The target is a DUF3805 domain-containing protein from Gammaproteobacteria.

Target sequence: MQMLETDWWTIELPPEWEAEQDDEVVVIEDEDGVSCIEISSLVREDGVVSDADLAGFSLDLREEGHTSRPVSVGAWRGELFVHDDAEHHWREWFLRQGGHFVYIAYHCLLEHKHMDDAAVDEILATLEPRNAA

Starting nanobody, numbered sequentially like the target: QVQLVESGGGSVQPGGSLRLSCVVSGYTSRIKTYGWFRQVPGKGLEWVSGILKMFGSTYYADSVKGRFTISQDNAKNTVYLQMNSLKPEDTAMYYCAASIRLLYRGDDYDYWGKGTQVTVSS

All structures and effects on binding described here come from computation rather than experiment.

## Step 1: M54L

M54, in the binder's CDR2, lies against the target's F57, F94, F101 and Y103. Replacing it with leucine is predicted to leave binding about the same, and the parent sequence, the best design so far, is retained. Leucine reaches the same aromatic residues, which suggests that either hydrophobic side chain suits this patch.

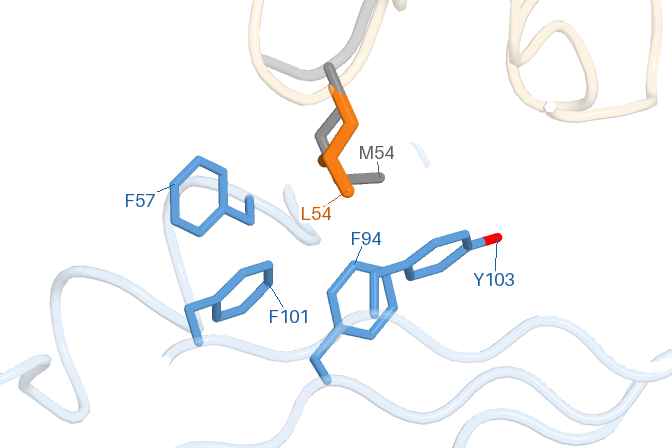
M54L beside the target's F57, F94, F101 and Y103, with the old side chain gray, the new one orange and target residues blue. The close-ups each come from a single predicted structure, whose polar contacts are dashed; the text follows the consensus of the predictions, so the two can differ.

## Step 2: S57H

The binder's S57, also in CDR2, hydrogen-bonds to the target's E24. S57H is predicted to improve binding and enters the parent sequence. Histidine keeps the bond and also rests against E24, so the gain may come from covering more surface while remaining polar.

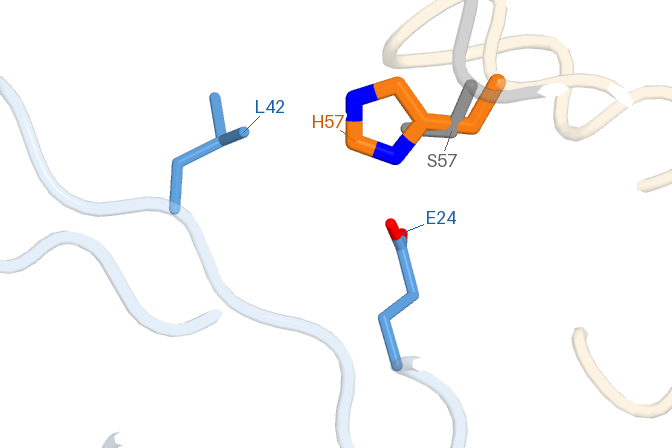
S57H with the target's E24 and L42.

## Step 3: R101G

In CDR3, the binder's R101 forms salt bridges with the target's E29 and E38 and leans against H107. Mutation to glycine is predicted to impair binding and is discarded. Glycine only grazes E38, and the backbone hydrogen bond from the binder's L103 to that glutamate disappears. Lost charge pairing and a more flexible loop probably both contribute.

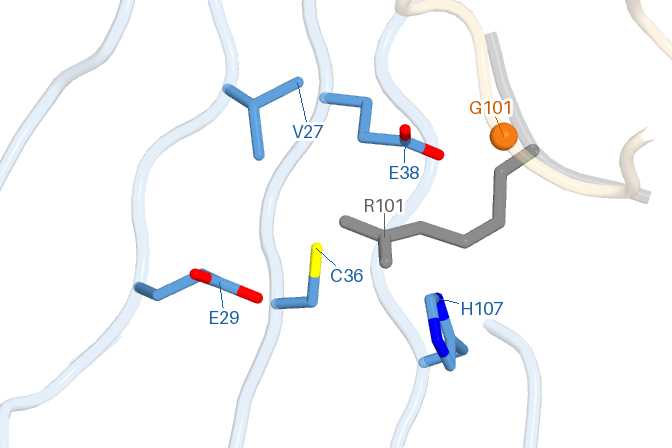
R101G with the target's V27, E29, C36, E38 and H107.

## Step 4: Y104D

The binder's Y104, in CDR3, covers the target's D22 and V25 and hydrogen-bonds to D22 and D23. With Y104D, predicted binding is impaired, so tyrosine stays. Aspartate makes no lasting contact, probably because it lacks the ring's broad surface and brings negative charge to an acidic region.

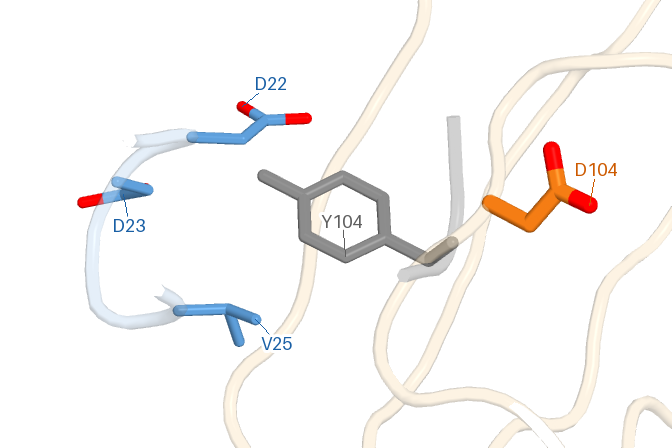
Y104D with the target's D22, D23 and V25.

## Step 5: R105F

The next CDR3 residue, R105, forms a salt bridge with the target's D22. Phenylalanine here makes little difference to predicted binding and is not adopted. Its ring lies against the target's E20 and D22, and this contact may compensate for the lost charge pair.

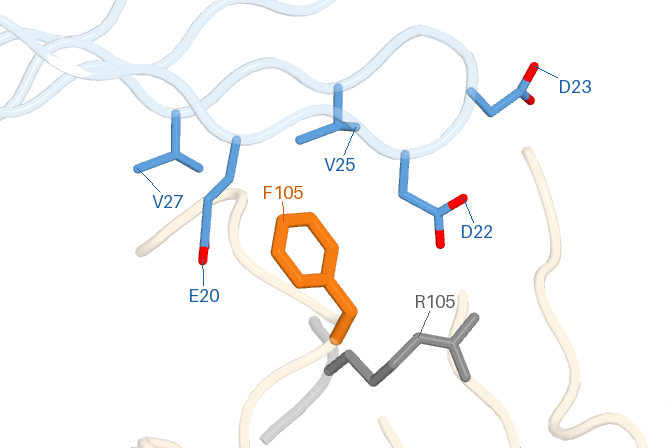
R105F with the target's E20, D22, D23, V25 and V27.

## Step 6: L103R

The binder's L103 touches the target's V27 and hydrogen-bonds through its backbone to E38. Arginine at this CDR3 position is predicted to improve binding, and it joins S57H in the parent sequence. It preserves both interactions and adds a salt bridge to the target's E20. The likely advantage is that its hydrocarbon stem substitutes for leucine while its charged tip reaches a carboxylate.

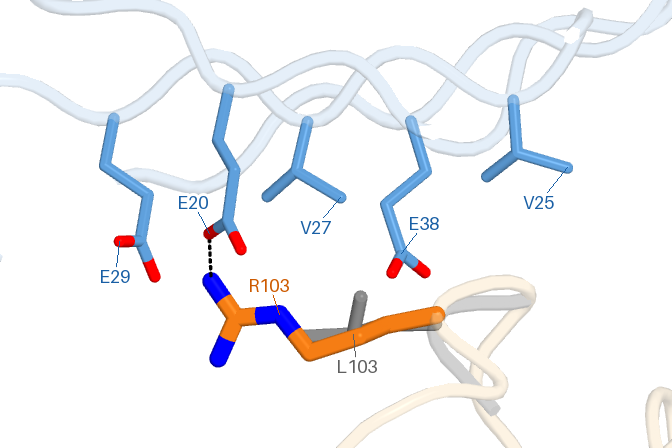
L103R with the target's E20, V25, V27, E29 and E38.

## Step 7: D108G

D108, later in the binder's CDR3, has no persistent contact with the target. D108G leaves predicted binding essentially unchanged and is set aside. Glycine makes no contact either, suggesting that removing a negative charge brings little benefit away from the interface.

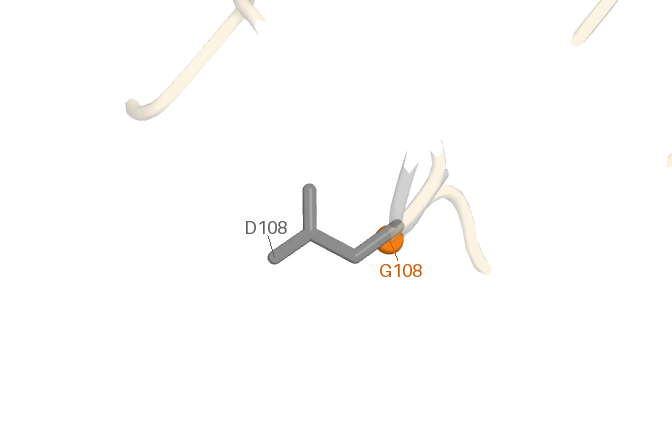
D108G, with no target residue near enough to be drawn.

## Step 8: L102W

The binder's L102, in CDR3, nestles against the target's E38, I39, S40 and Y103, with a backbone hydrogen bond to E38. Substituting tryptophan is predicted to impair binding severely, and leucine is kept. The mutant cannot be placed reliably on the target, so its contacts are unknown. A plausible explanation is that the bulky indole does not fit the space leucine occupies.

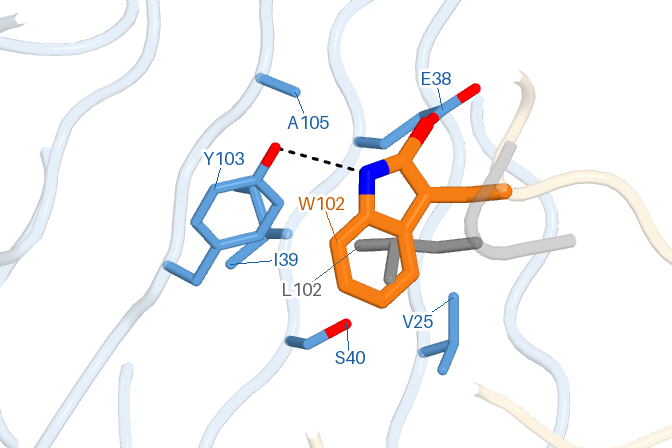
L102W with the target's V25, E38, I39, S40, Y103 and A105.

## Step 9: T28I

T28, in the binder's CDR1, does not consistently touch the target. Predicted binding is much the same with T28I, and the parent sequence stands. Although neighboring contacts shift, isoleucine finds no partner, so its added hydrophobic surface apparently goes unused.

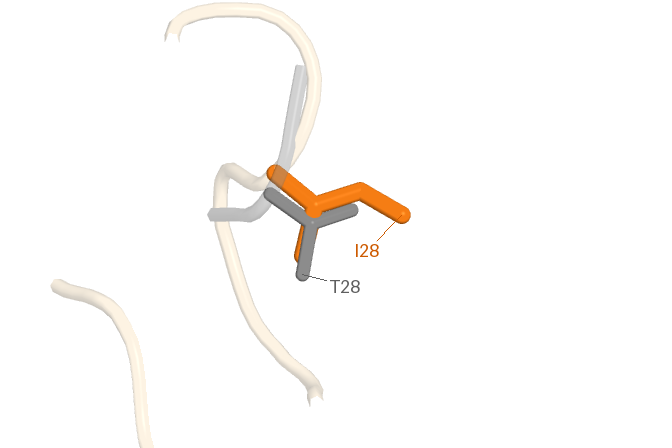
T28I, with no target residue within drawing range.

## Step 10: R30I

The binder's R30, also in CDR1, forms a salt bridge with the target's E92. R30I is predicted to have little effect on binding and is not carried forward. Isoleucine instead meets the target's W90. Either this contact offsets the loss, or the salt bridge contributes little.

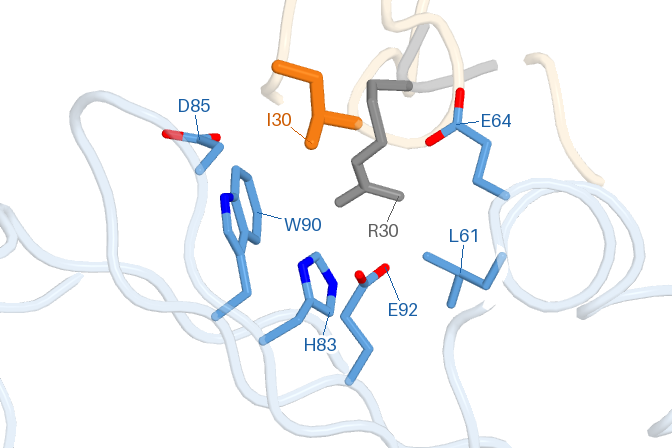
R30I with the target's L61, E64, H83, D85, W90 and E92.

## Step 11: R105N

This mutation places asparagine at the binder's R105, the salt-bridge partner of the target's D22. The change is predicted to impair binding, so arginine remains. Asparagine hydrogen-bonds to D22, while the binder's R103 loses touch with the target's V27. Since phenylalanine is tolerated, the position may need either positive charge or a large contact surface, and asparagine offers neither.

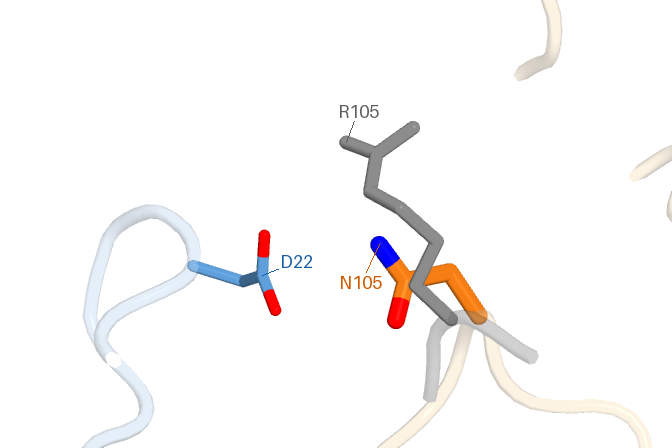
R105N with the target's D22.

## Step 12: Y27F

In CDR1, the binder's Y27 rests against the target's E64 and hydrogen-bonds to it. Removing its hydroxyl through Y27F has no appreciable effect on predicted binding, and tyrosine is retained. Phenylalanine no longer engages the target, implying that the contact with E64 is dispensable.

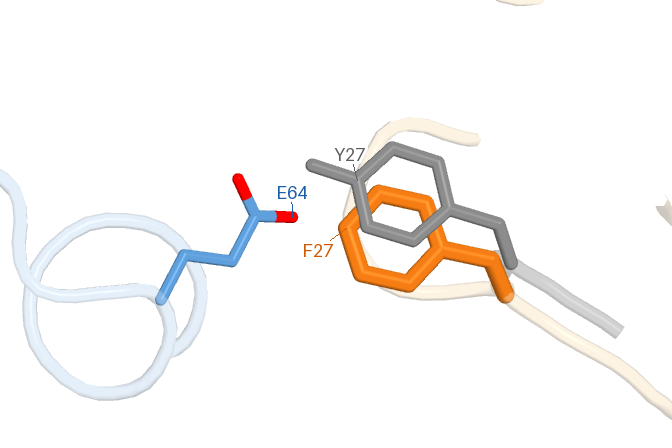
Y27F with the target's E64.

## Step 13: Y104W

In the current parent sequence, Y104 lies over the target's D22 and V25, hydrogen-bonding to D23 and the backbone of D22. Tryptophan is predicted to bind about as well and is not taken up. It covers the same residues without the hydrogen bonds. Together with Y104D, this suggests that aromatic surface matters more here than the hydroxyl.

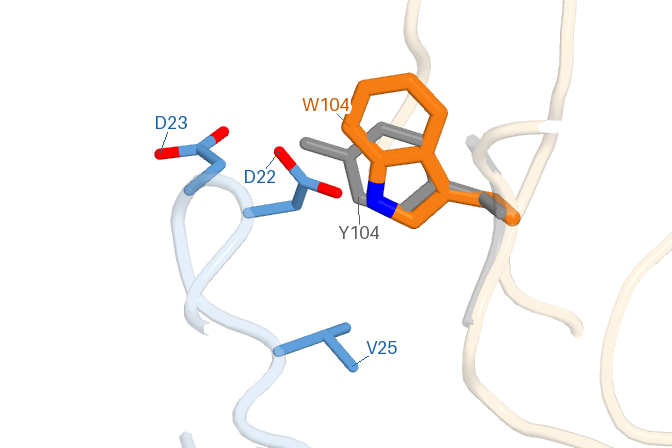
Y104W with the target's D22, D23 and V25.

## Step 14: R30K

R30K keeps the positive charge on the binder residue that pairs with the target's E92. Predicted binding hardly changes, and the parent sequence is again retained. Lysine forms no stable contact at all, which favors the view that this salt bridge adds little.

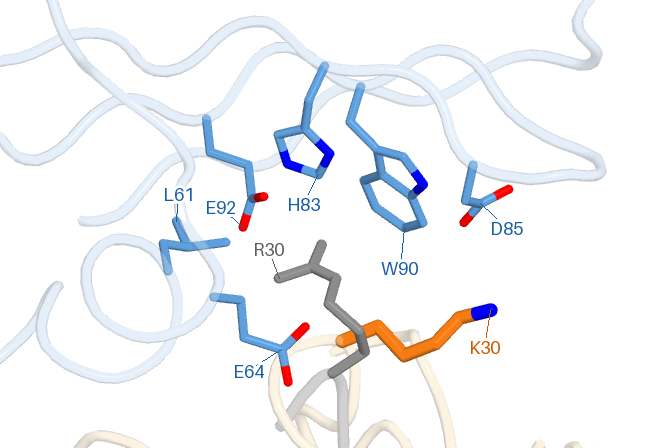
R30K with the target's L61, E64, H83, D85, W90 and E92.

## Step 15: L52N

The binder's L52, in CDR2, sits against the target's V25. L52N is predicted to improve binding and is adopted. Asparagine merely brushes the target's E24 and S40, so its own contacts do not explain the gain. Nearby, the binder's H57 trades its hydrogen bond with E24 for one to the backbone of the target's S41, while the binder's F55 and Y59 gain contact with the target's Y103 and E24, respectively. The smaller, polar residue may let CDR2 settle more closely.

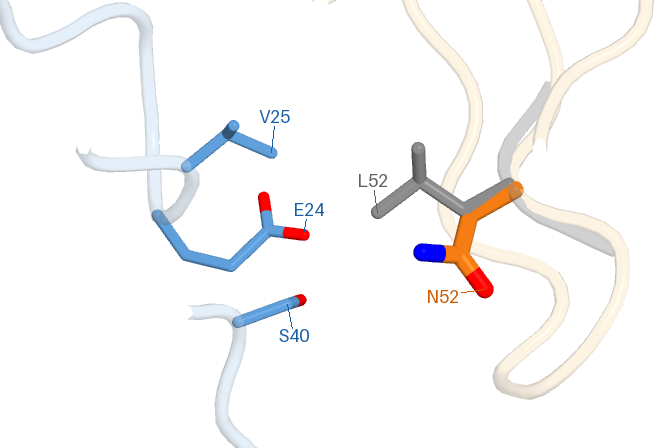
L52N with the target's E24, V25 and S40.

## The resulting design

The best design carries S57H, L103R and L52N. It is predicted to bind far better than the starting nanobody, and its interface is modelled with confidence.

Final sequence: QVQLVESGGGSVQPGGSLRLSCVVSGYTSRIKTYGWFRQVPGKGLEWVSGINKMFGHTYYADSVKGRFTISQDNAKNTVYLQMNSLKPEDTAMYYCAASIRLRYRGDDYDYWGKGTQVTVSS

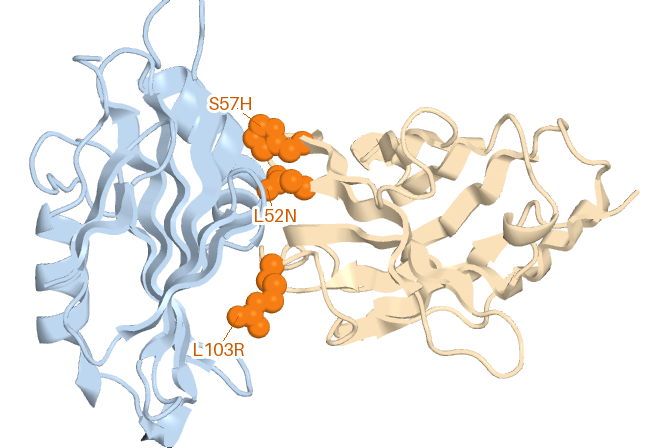
The final complex, with the target pale blue, the binder pale orange and the side chains that differ from the start as orange spheres.

## What the target favors

The predictions favor a CDR3 that meets the target's acidic residues with long, basic side chains. The binder's R101 pairs with E29 and E38, R103 with E20 and E29, and R105 with D22, although phenylalanine can replace R105. Binder position 102 favors leucine over the bulkier tryptophan, and position 104 an aromatic ring over the target's D22 and V25.

In CDR2, methionine or leucine at position 54 suits the target's aromatic patch around F57, F94 and Y103, alongside the binder's untested F55. Histidine at 57 and asparagine at 52 are favored near the target's E24. The mutations tried at binder positions 27, 28, 30 and 108 make little difference.

The predictions argue against glycine at binder position 101, aspartate at 104, asparagine at 105 and, most strongly, tryptophan at 102.